The surface this antibody covered was almost entirely helical: a patch of hydrophobic and aromatic side chains, bordered by arginines and glutamates. It belonged to YcgZ, a two-component-system connector protein from Pantoea, and the binder was an antibody Fv. The structures and binding effects I describe were all predicted by computation, and none was measured.

Here is the target: MRDNNSELLEHFLNRMNLNDEDAAHALVVGVLVCELMRSGEAINRKTLCCKLVRQLELCQSMEEERTYYRTLRLLFGRQ

And here is the starting design: VH: QVQLQQSGGGLVQPGGSMKIFCAASGFTFSDYWMDWVRQSPEKGLEWVAEIEPKDNKYETYYAESVKGRFTITRDDSKSRMSLQMNSLRAEDTGIYYCSGYTLSDSYWGQGTTVTVSS VL: DIQLTQTPLSLPVSLGDQASISCRSSQSSLNDLLRLLLHWYLQKPGQSPKLLIYKASNRASGVPDRFSGSGSGTDFTLKISSVEAEDLGVYFCSQILPHRTFGGGTKLEIK

A model of the two together, with the target as the first chain:
Amino acid sequence: MRDNNSELLEHFLNRMNLNDEDAAHALVVGVLVCELMRSGEAINRKTLCCKLVRQLELCQSMEEERTYYRTLRLLFGRQ
Amino acid sequence: QVQLQQSGGGLVQPGGSMKIFCAASGFTFSDYWMDWVRQSPEKGLEWVAEIEPKDNKYETYYAESVKGRFTITRDDSKSRMSLQMNSLRAEDTGIYYCSGYTLSDSYWGQGTTVTVSS
Amino acid sequence: DIQLTQTPLSLPVSLGDQASISCRSSQSSLNDLLRLLLHWYLQKPGQSPKLLIYKASNRASGVPDRFSGSGSGTDFTLKISSVEAEDLGVYFCSQILPHRTFGGGTKLEIK
């Protein structure tokens, strides 16, 4: 049996109709939101963009880069 | 060796239809945003259409000048992309490039000429 | 959509000269975002475009050190420290949000 955290995550992903790539995207956004909350900064498209720009500068793999670019397209690509 | 091999194209009359093709090799096709970019003396390089990777559910986007007339498709199992062009106009004349990109990469096909002339 | 304006449209040079090509965005992107989306291409006569610079300042594989890119905000520059005959052609800047848009091109030619 999986532990409680793995079971909860799998259930949530299934309910939200999310695949592994969606989960990676959601993790990125969630972590950045948590960072903004801890620092007392506003949470909006501008502050998330600043965090994503930083992550793109630091990324070390093509997979990371694709994930951050997808996140940028979600935040800025749709009208 | 990365290659985007294009085929199709040629002369067509206004109001006609044509389909052009792109076959990819040497890279992981399913990881790339794929688009068509056309080139003409009047407009230079002009983005035409884009299709997202599978993970973004193959969403498609079109330039306003071609929306409703052109359809982009991809087949990741065969590493192929195509552009169906209907109701062609003289202004659609140009060299059509298939292209794939990421933030750090871009590959282009050799180009195929589409000429729309009565 | 983001419009990119290149200057000059034609740049006549002598071999060995320094060349400088400008690209300006019609919109201020949030913070330094456009720098990470800004690419430069070279199209040699009779060829398709080839990636030269990605993310404003990173040389693509096989691109010589005489090419350098810089800029931030809305203003970007491509420099060639010493022009060689193989550098002749049309240079395009491009950005990729939400989709690719291109500058009008700068033709580098021998005067």

I mark the binder's heavy and light chains with H: and L:, so residues without a prefix belong to the target. Numbering runs sequentially along each chain and follows no antibody scheme.

At the start, the light chain lay over Cys49, Val53, Leu56, Leu72 and Phe76, mostly presenting leucines. Acidic heavy-chain residues faced Arg66, Arg70 and Arg73, and the two chains met at Tyr69.

We begin with L:Leu33→Ile in CDR-L1, where the leucine rested against Cys49, Val53 and Leu72. The mutant ranked about level with the start and was set aside. Isoleucine kept the first two partners and traded Leu72 for Phe76, suggesting that this patch accepted either aliphatic shape.

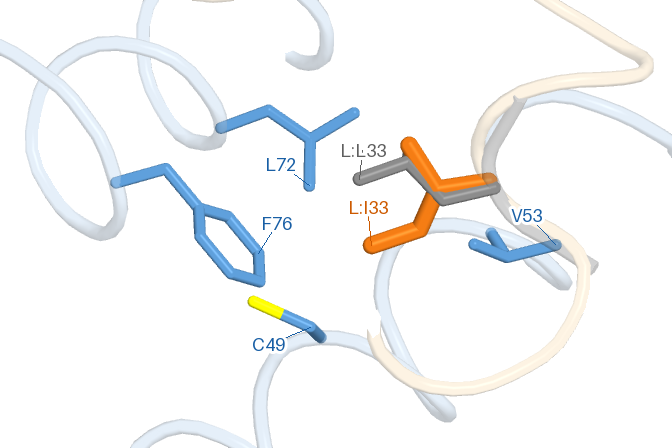
L:Leu33→Ile, with the old side chain gray, the new one orange, and target Cys49, Val53, Leu72 and Phe76 blue. These views use one predicted model apiece and draw its polar contacts as dashes; the discussion ignores those that don't recur across predictions.

Next came H:Trp33→Tyr in CDR-H1, whose tryptophan lay across Arg66, Tyr69, Arg70 and Arg73. Predicted affinity hardly moved, and tryptophan stayed. The smaller ring reached only Tyr69 and Arg73, which was apparently enough.

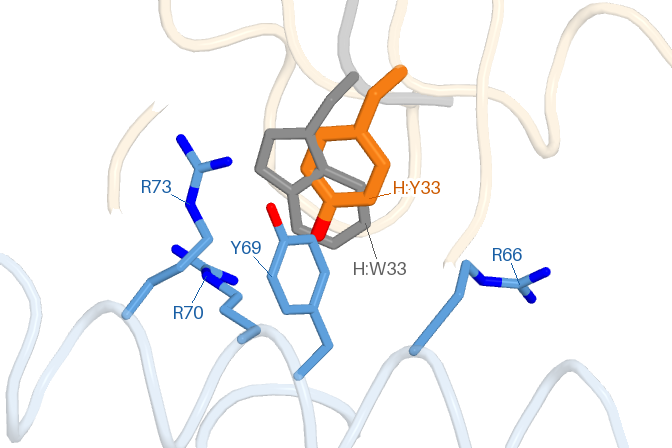
H:Trp33→Tyr beside target Arg66, Tyr69, Arg70 and Arg73.

One mutant combined H:Thr102→Trp and H:Ser104→Asp in CDR-H3 with L:Leu36→Gln in CDR-L1. The threonine had grazed Met62 and Glu65, the serine had hydrogen-bonded to Glu65, and the leucine had covered Val53 and Leu56. It ranked far lower than the start and was dropped. It could not be placed reliably on the target, so I have no new contacts to offer. Tryptophan's bulk, an acid near Glu65 and a polar amide on a hydrophobic patch were all possible causes.

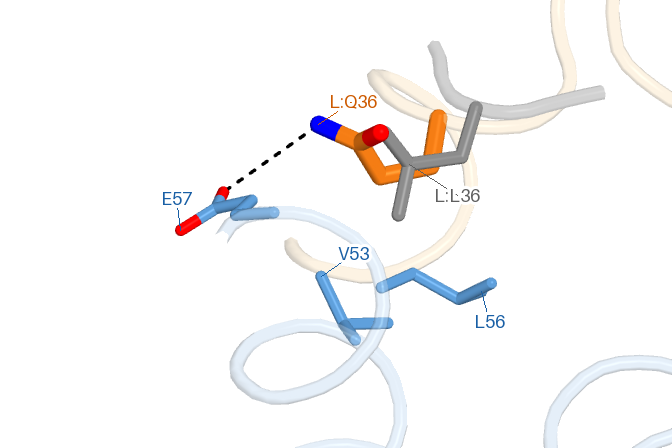
L:Leu36→Gln with target Val53, Leu56 and Glu57.

In CDR-L3, L:Pro98→Gly replaced a proline that leaned on Gly77 and made a backbone hydrogen bond to Arg73. The modelled interface improved, making this the best design so far. Glycine itself only brushed the target, but Arg78 now formed salt bridges with H:Glu50 and H:Glu52 and lay against H:Tyr61, while some packing on Tyr69 and Arg73 was lost. Removing the rigid ring may have given Arg78 room to reach the heavy chain.

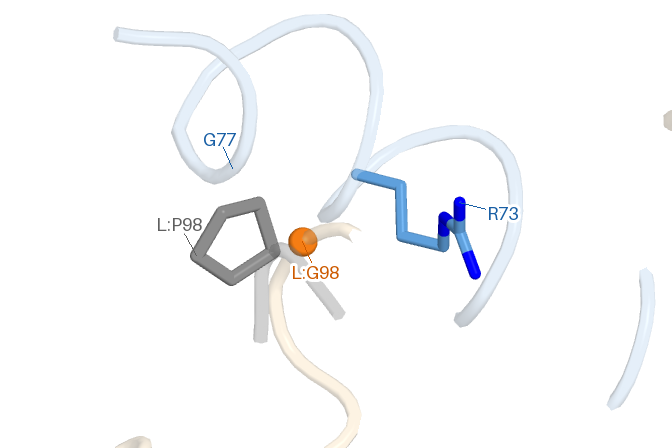
L:Pro98→Gly next to target Arg73 and Gly77.

On that background came L:Leu97→His, at a leucine touching Phe76 and Gly77. Predicted affinity decreased sharply, so leucine was retained. Histidine found no lasting partner, and the hydrogen bonds from H:Tyr101 to Arg73 and from L:Ile96 to Tyr69 disappeared. A polar ring was probably a poor substitute for leucine against Phe76.

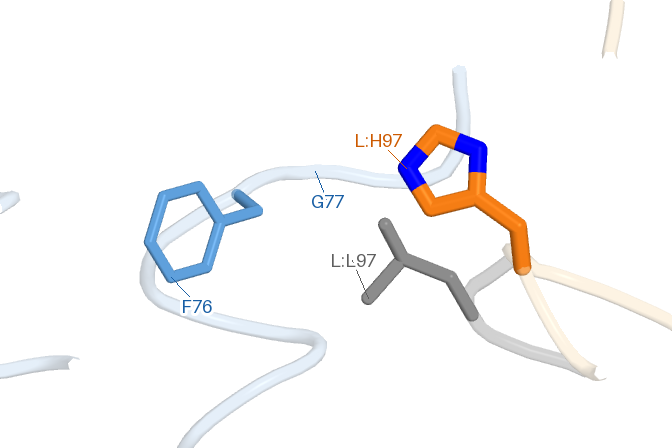
L:Leu97→His with target Phe76 and Gly77.

H:Pro53→Leu, L:Ser29→Phe and L:Leu33→Ile then arrived together. Neither the proline in CDR-H2 nor the serine in CDR-L1 had touched the target consistently, while the leucine still met Cys49, Val53 and Leu72. This mutant was superior by the score, and all three swaps joined L:Gly98 in the best design so far.

Isoleucine kept the same partners, H:Leu53 skimmed Arg70, and L:Phe29 made no persistent contact. Elsewhere, hydrogen bonds to Arg70 and Arg73 appeared, while a salt bridge to Arg73 and a hydrogen bond to Glu65 went. These exchanges did not clearly explain the gain, and I cannot credit any single swap.

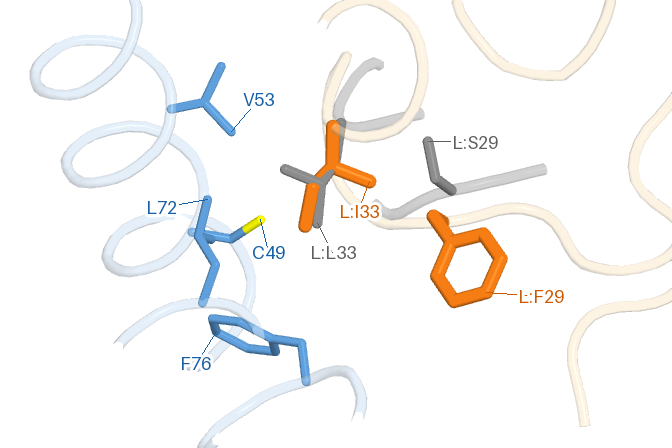
L:Leu33→Ile and L:Ser29→Phe with target Cys49, Val53, Leu72 and Phe76.

H:Lys57→Leu changed a CDR-H2 lysine that formed a salt bridge with Asp22. The swap was expected neither to help nor to hurt, and was not kept. Leucine merely grazed Asn19. Perhaps the bridge was worth little, as is common for ion pairs exposed to water.

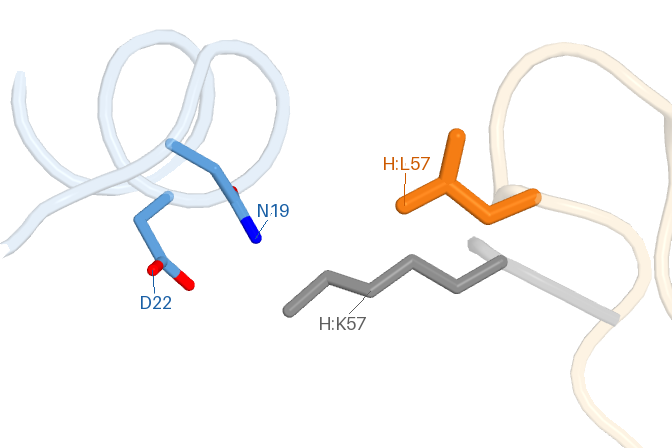
H:Lys57→Leu near target Asn19 and Asp22.

Back in CDR-L1, L:Asn31→Asp put a charge where asparagine had rested on Cys50. The ranking was essentially unchanged, and asparagine remained. Aspartate held no stable contact, but H:Leu53 reached Arg66 and L:Ile33 reached Phe76, possibly offsetting a small loss.

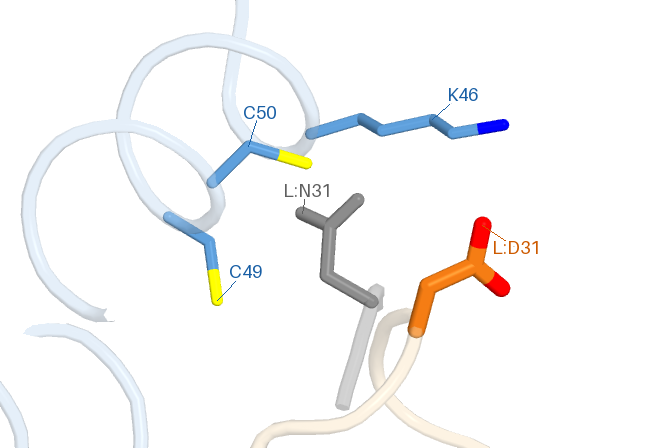
L:Asn31→Asp with target Lys46, Cys49 and Cys50.

Now consider L:Arg35→Tyr, L:Leu36→Lys and L:Leu97→Tyr together. The arginine had paired with Glu57, and L:Leu36 had touched Leu56 and Glu57. L:Leu97 had met Leu72 and Gly77, with a backbone hydrogen bond to Arg73. The modelled interface deteriorated greatly, and the mutant was discarded.

The binder shifted on the target. L:Tyr35 lay against Leu56, Glu57 and Glu65, hydrogen-bonding to the last, while L:Tyr97 met Val53 and Phe76 and the lysine had no regular partner. The lost salt bridge, a charge beside Leu56 or the larger ring in CDR-L3 could each have contributed.

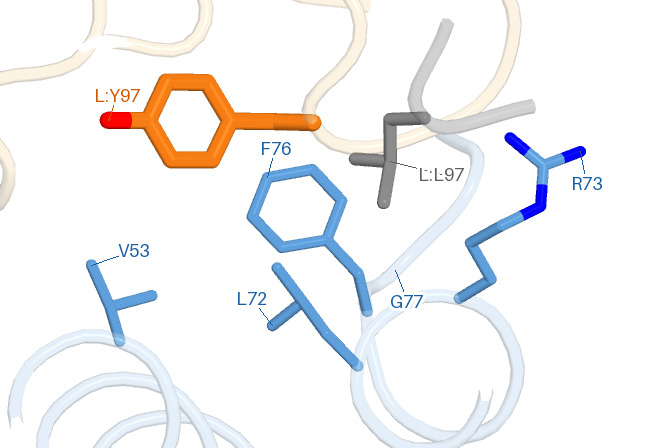
L:Leu97→Tyr among target Val53, Leu72, Arg73, Phe76 and Gly77.

L:Asp32→Val altered a CDR-L1 aspartate in only glancing contact with Val53. Predicted affinity increased, and this became the best design so far. Valine lightly touched Cys49, Cys50 and Val53. Beyond it, L:Phe29 settled on Phe76, and H:Leu53 and H:Asp55 engaged Arg66, although H:Glu52 lost its bridge to Arg78. My inference is that removing a charge beside the hydrophobic patch let the loop sit more comfortably.

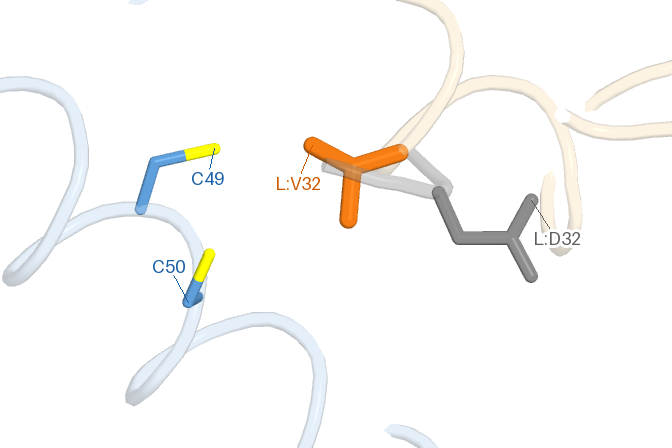
L:Asp32→Val beside target Cys49 and Cys50.

Farther along that loop, L:Leu37→Arg replaced a leucine lying against Tyr69. The result was far inferior by the score and was rejected. No dependable arrangement of the complex emerged, so I can only suggest that a long, charged side chain was hard to accommodate there.

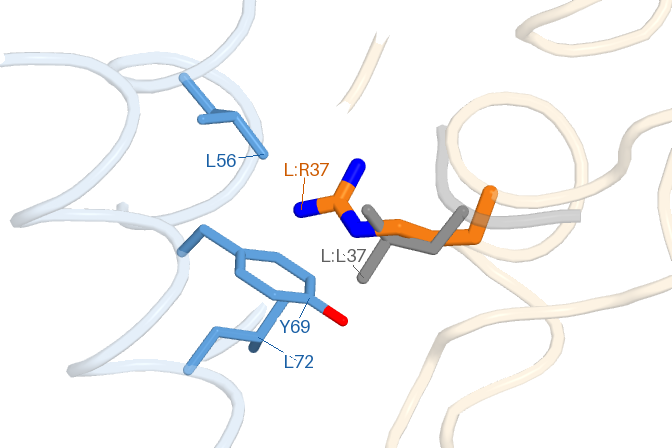
L:Leu37→Arg with target Leu56, Tyr69 and Leu72.

Another mutant carried H:Asp31→Gln, H:Leu103→Met and L:Leu36→Ile. The aspartate had touched Met62 and formed a salt bridge with Arg66. H:Leu103 had covered Leu56, Glu65 and Tyr69, and L:Leu36 had met Val53, Leu56 and Glu57. It ranked lower than the best design so far and went no further. Methionine preserved its predecessor's contacts, isoleucine let go of Glu57, and glutamine only skimmed Met62 and Arg66. The missing salt bridge was a plausible cause, though that swap was not tested alone.

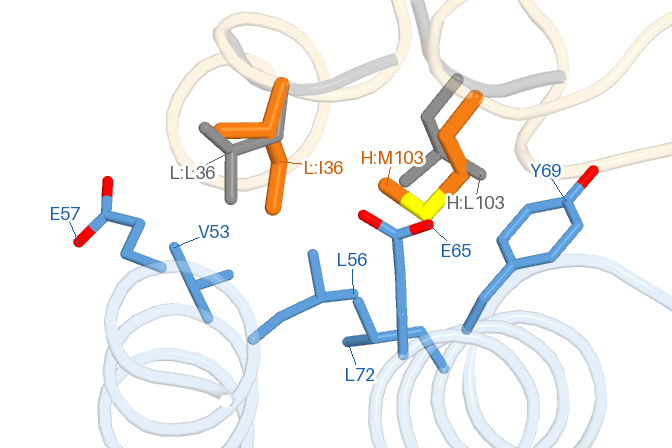
H:Leu103→Met and L:Leu36→Ile with target Val53, Leu56, Glu57, Glu65, Tyr69 and Leu72.

With L:Leu37→His, we return to the leucine resting on Tyr69. This swap was expected to hurt badly, and leucine stayed. Histidine still touched Tyr69, but L:Leu97 came away from Phe76 and Gly77. Taken with the arginine mutant, this suggested that the position needed a nonpolar side chain, perhaps partly to support neighbouring contacts.

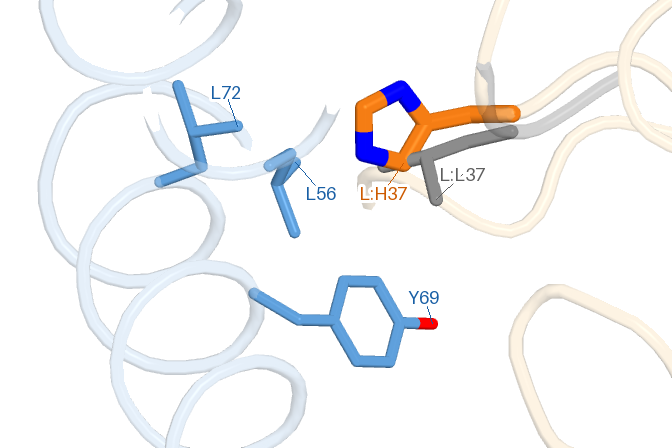
L:Leu37→His beside target Leu56, Tyr69 and Leu72.

In CDR-H2, H:Glu50→Gln neutralized a glutamate that had bridged to Arg73 and Arg78. Predicted affinity held roughly steady, and glutamate was kept. Glutamine hydrogen-bonded to Arg73, H:Tyr101 gained a hydrogen bond to Tyr69, and L:Leu97 leaned on Arg73. Those contacts may have compensated for the missing charge.

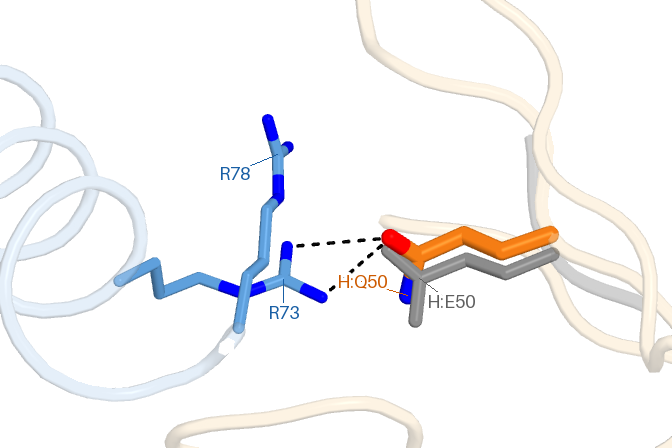
H:Glu50→Gln with target Arg73 and Arg78.

L:Leu36→Ile was also tried alone, at the leucine touching Val53, Leu56 and Glu57. It ranked about the same and was not adopted. Isoleucine retained those partners, so either aliphatic shape seemed to fit. The earlier decline in the mutant containing this swap therefore probably involved its heavy-chain changes.

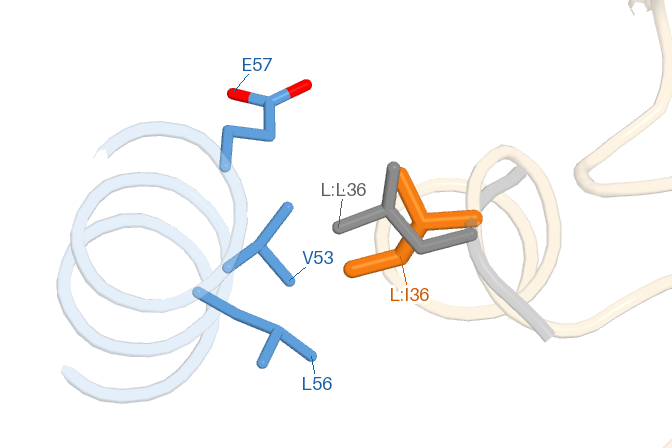
L:Leu36→Ile against target Val53, Leu56 and Glu57.

The overall best design thus carried H:Pro53→Leu, L:Ser29→Phe, L:Asp32→Val, L:Leu33→Ile and L:Pro98→Gly. It ranked far higher than the start, although its interface was predicted with only moderate confidence.

Here is its sequence: VH: QVQLQQSGGGLVQPGGSMKIFCAASGFTFSDYWMDWVRQSPEKGLEWVAEIELKDNKYETYYAESVKGRFTITRDDSKSRMSLQMNSLRAEDTGIYYCSGYTLSDSYWGQGTTVTVSS VL: DIQLTQTPLSLPVSLGDQASISCRSSQSFLNVILRLLLHWYLQKPGQSPKLLIYKASNRASGVPDRFSGSGSGTDFTLKISSVEAEDLGVYFCSQILGHRTFGGGTKLEIK

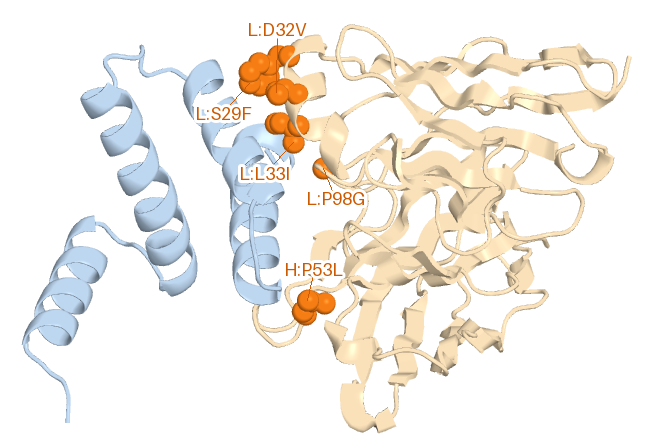
The whole final complex, with the target pale blue, the binder pale orange, and side chains that differ from the start as orange spheres.

So what did this target want? The predictions favored hydrophobic side chains over its nonpolar patch. L:Ile33 and L:Leu36 covered the area around Val53, with leucine or isoleucine serving at either position, and L:Phe29 ended up against Arg45, Lys46, Cys49 and Phe76. L:Leu37, L:Ile96 and H:Leu103 surrounded Tyr69, while L:Leu97 met Leu72, Phe76 and Gly77. Valine was preferred to aspartate at L:32, and glycine to proline at L:98, in a loop that made backbone hydrogen bonds to Arg73.

Around that patch, the favored design matched charges: H:Asp31, H:Glu50, H:Glu52 and H:Asp55 faced the target's arginines, and L:Arg35 faced Glu57. There was some latitude, since glutamine served at H:50, leucine at H:57 and tyrosine at H:33. What the predictions most clearly disfavored was histidine or arginine in place of L:Leu37, and histidine in place of L:Leu97. Polar or charged side chains at L:36 and loss of the acid at H:31 also deserved caution, though that evidence came only from combined swaps.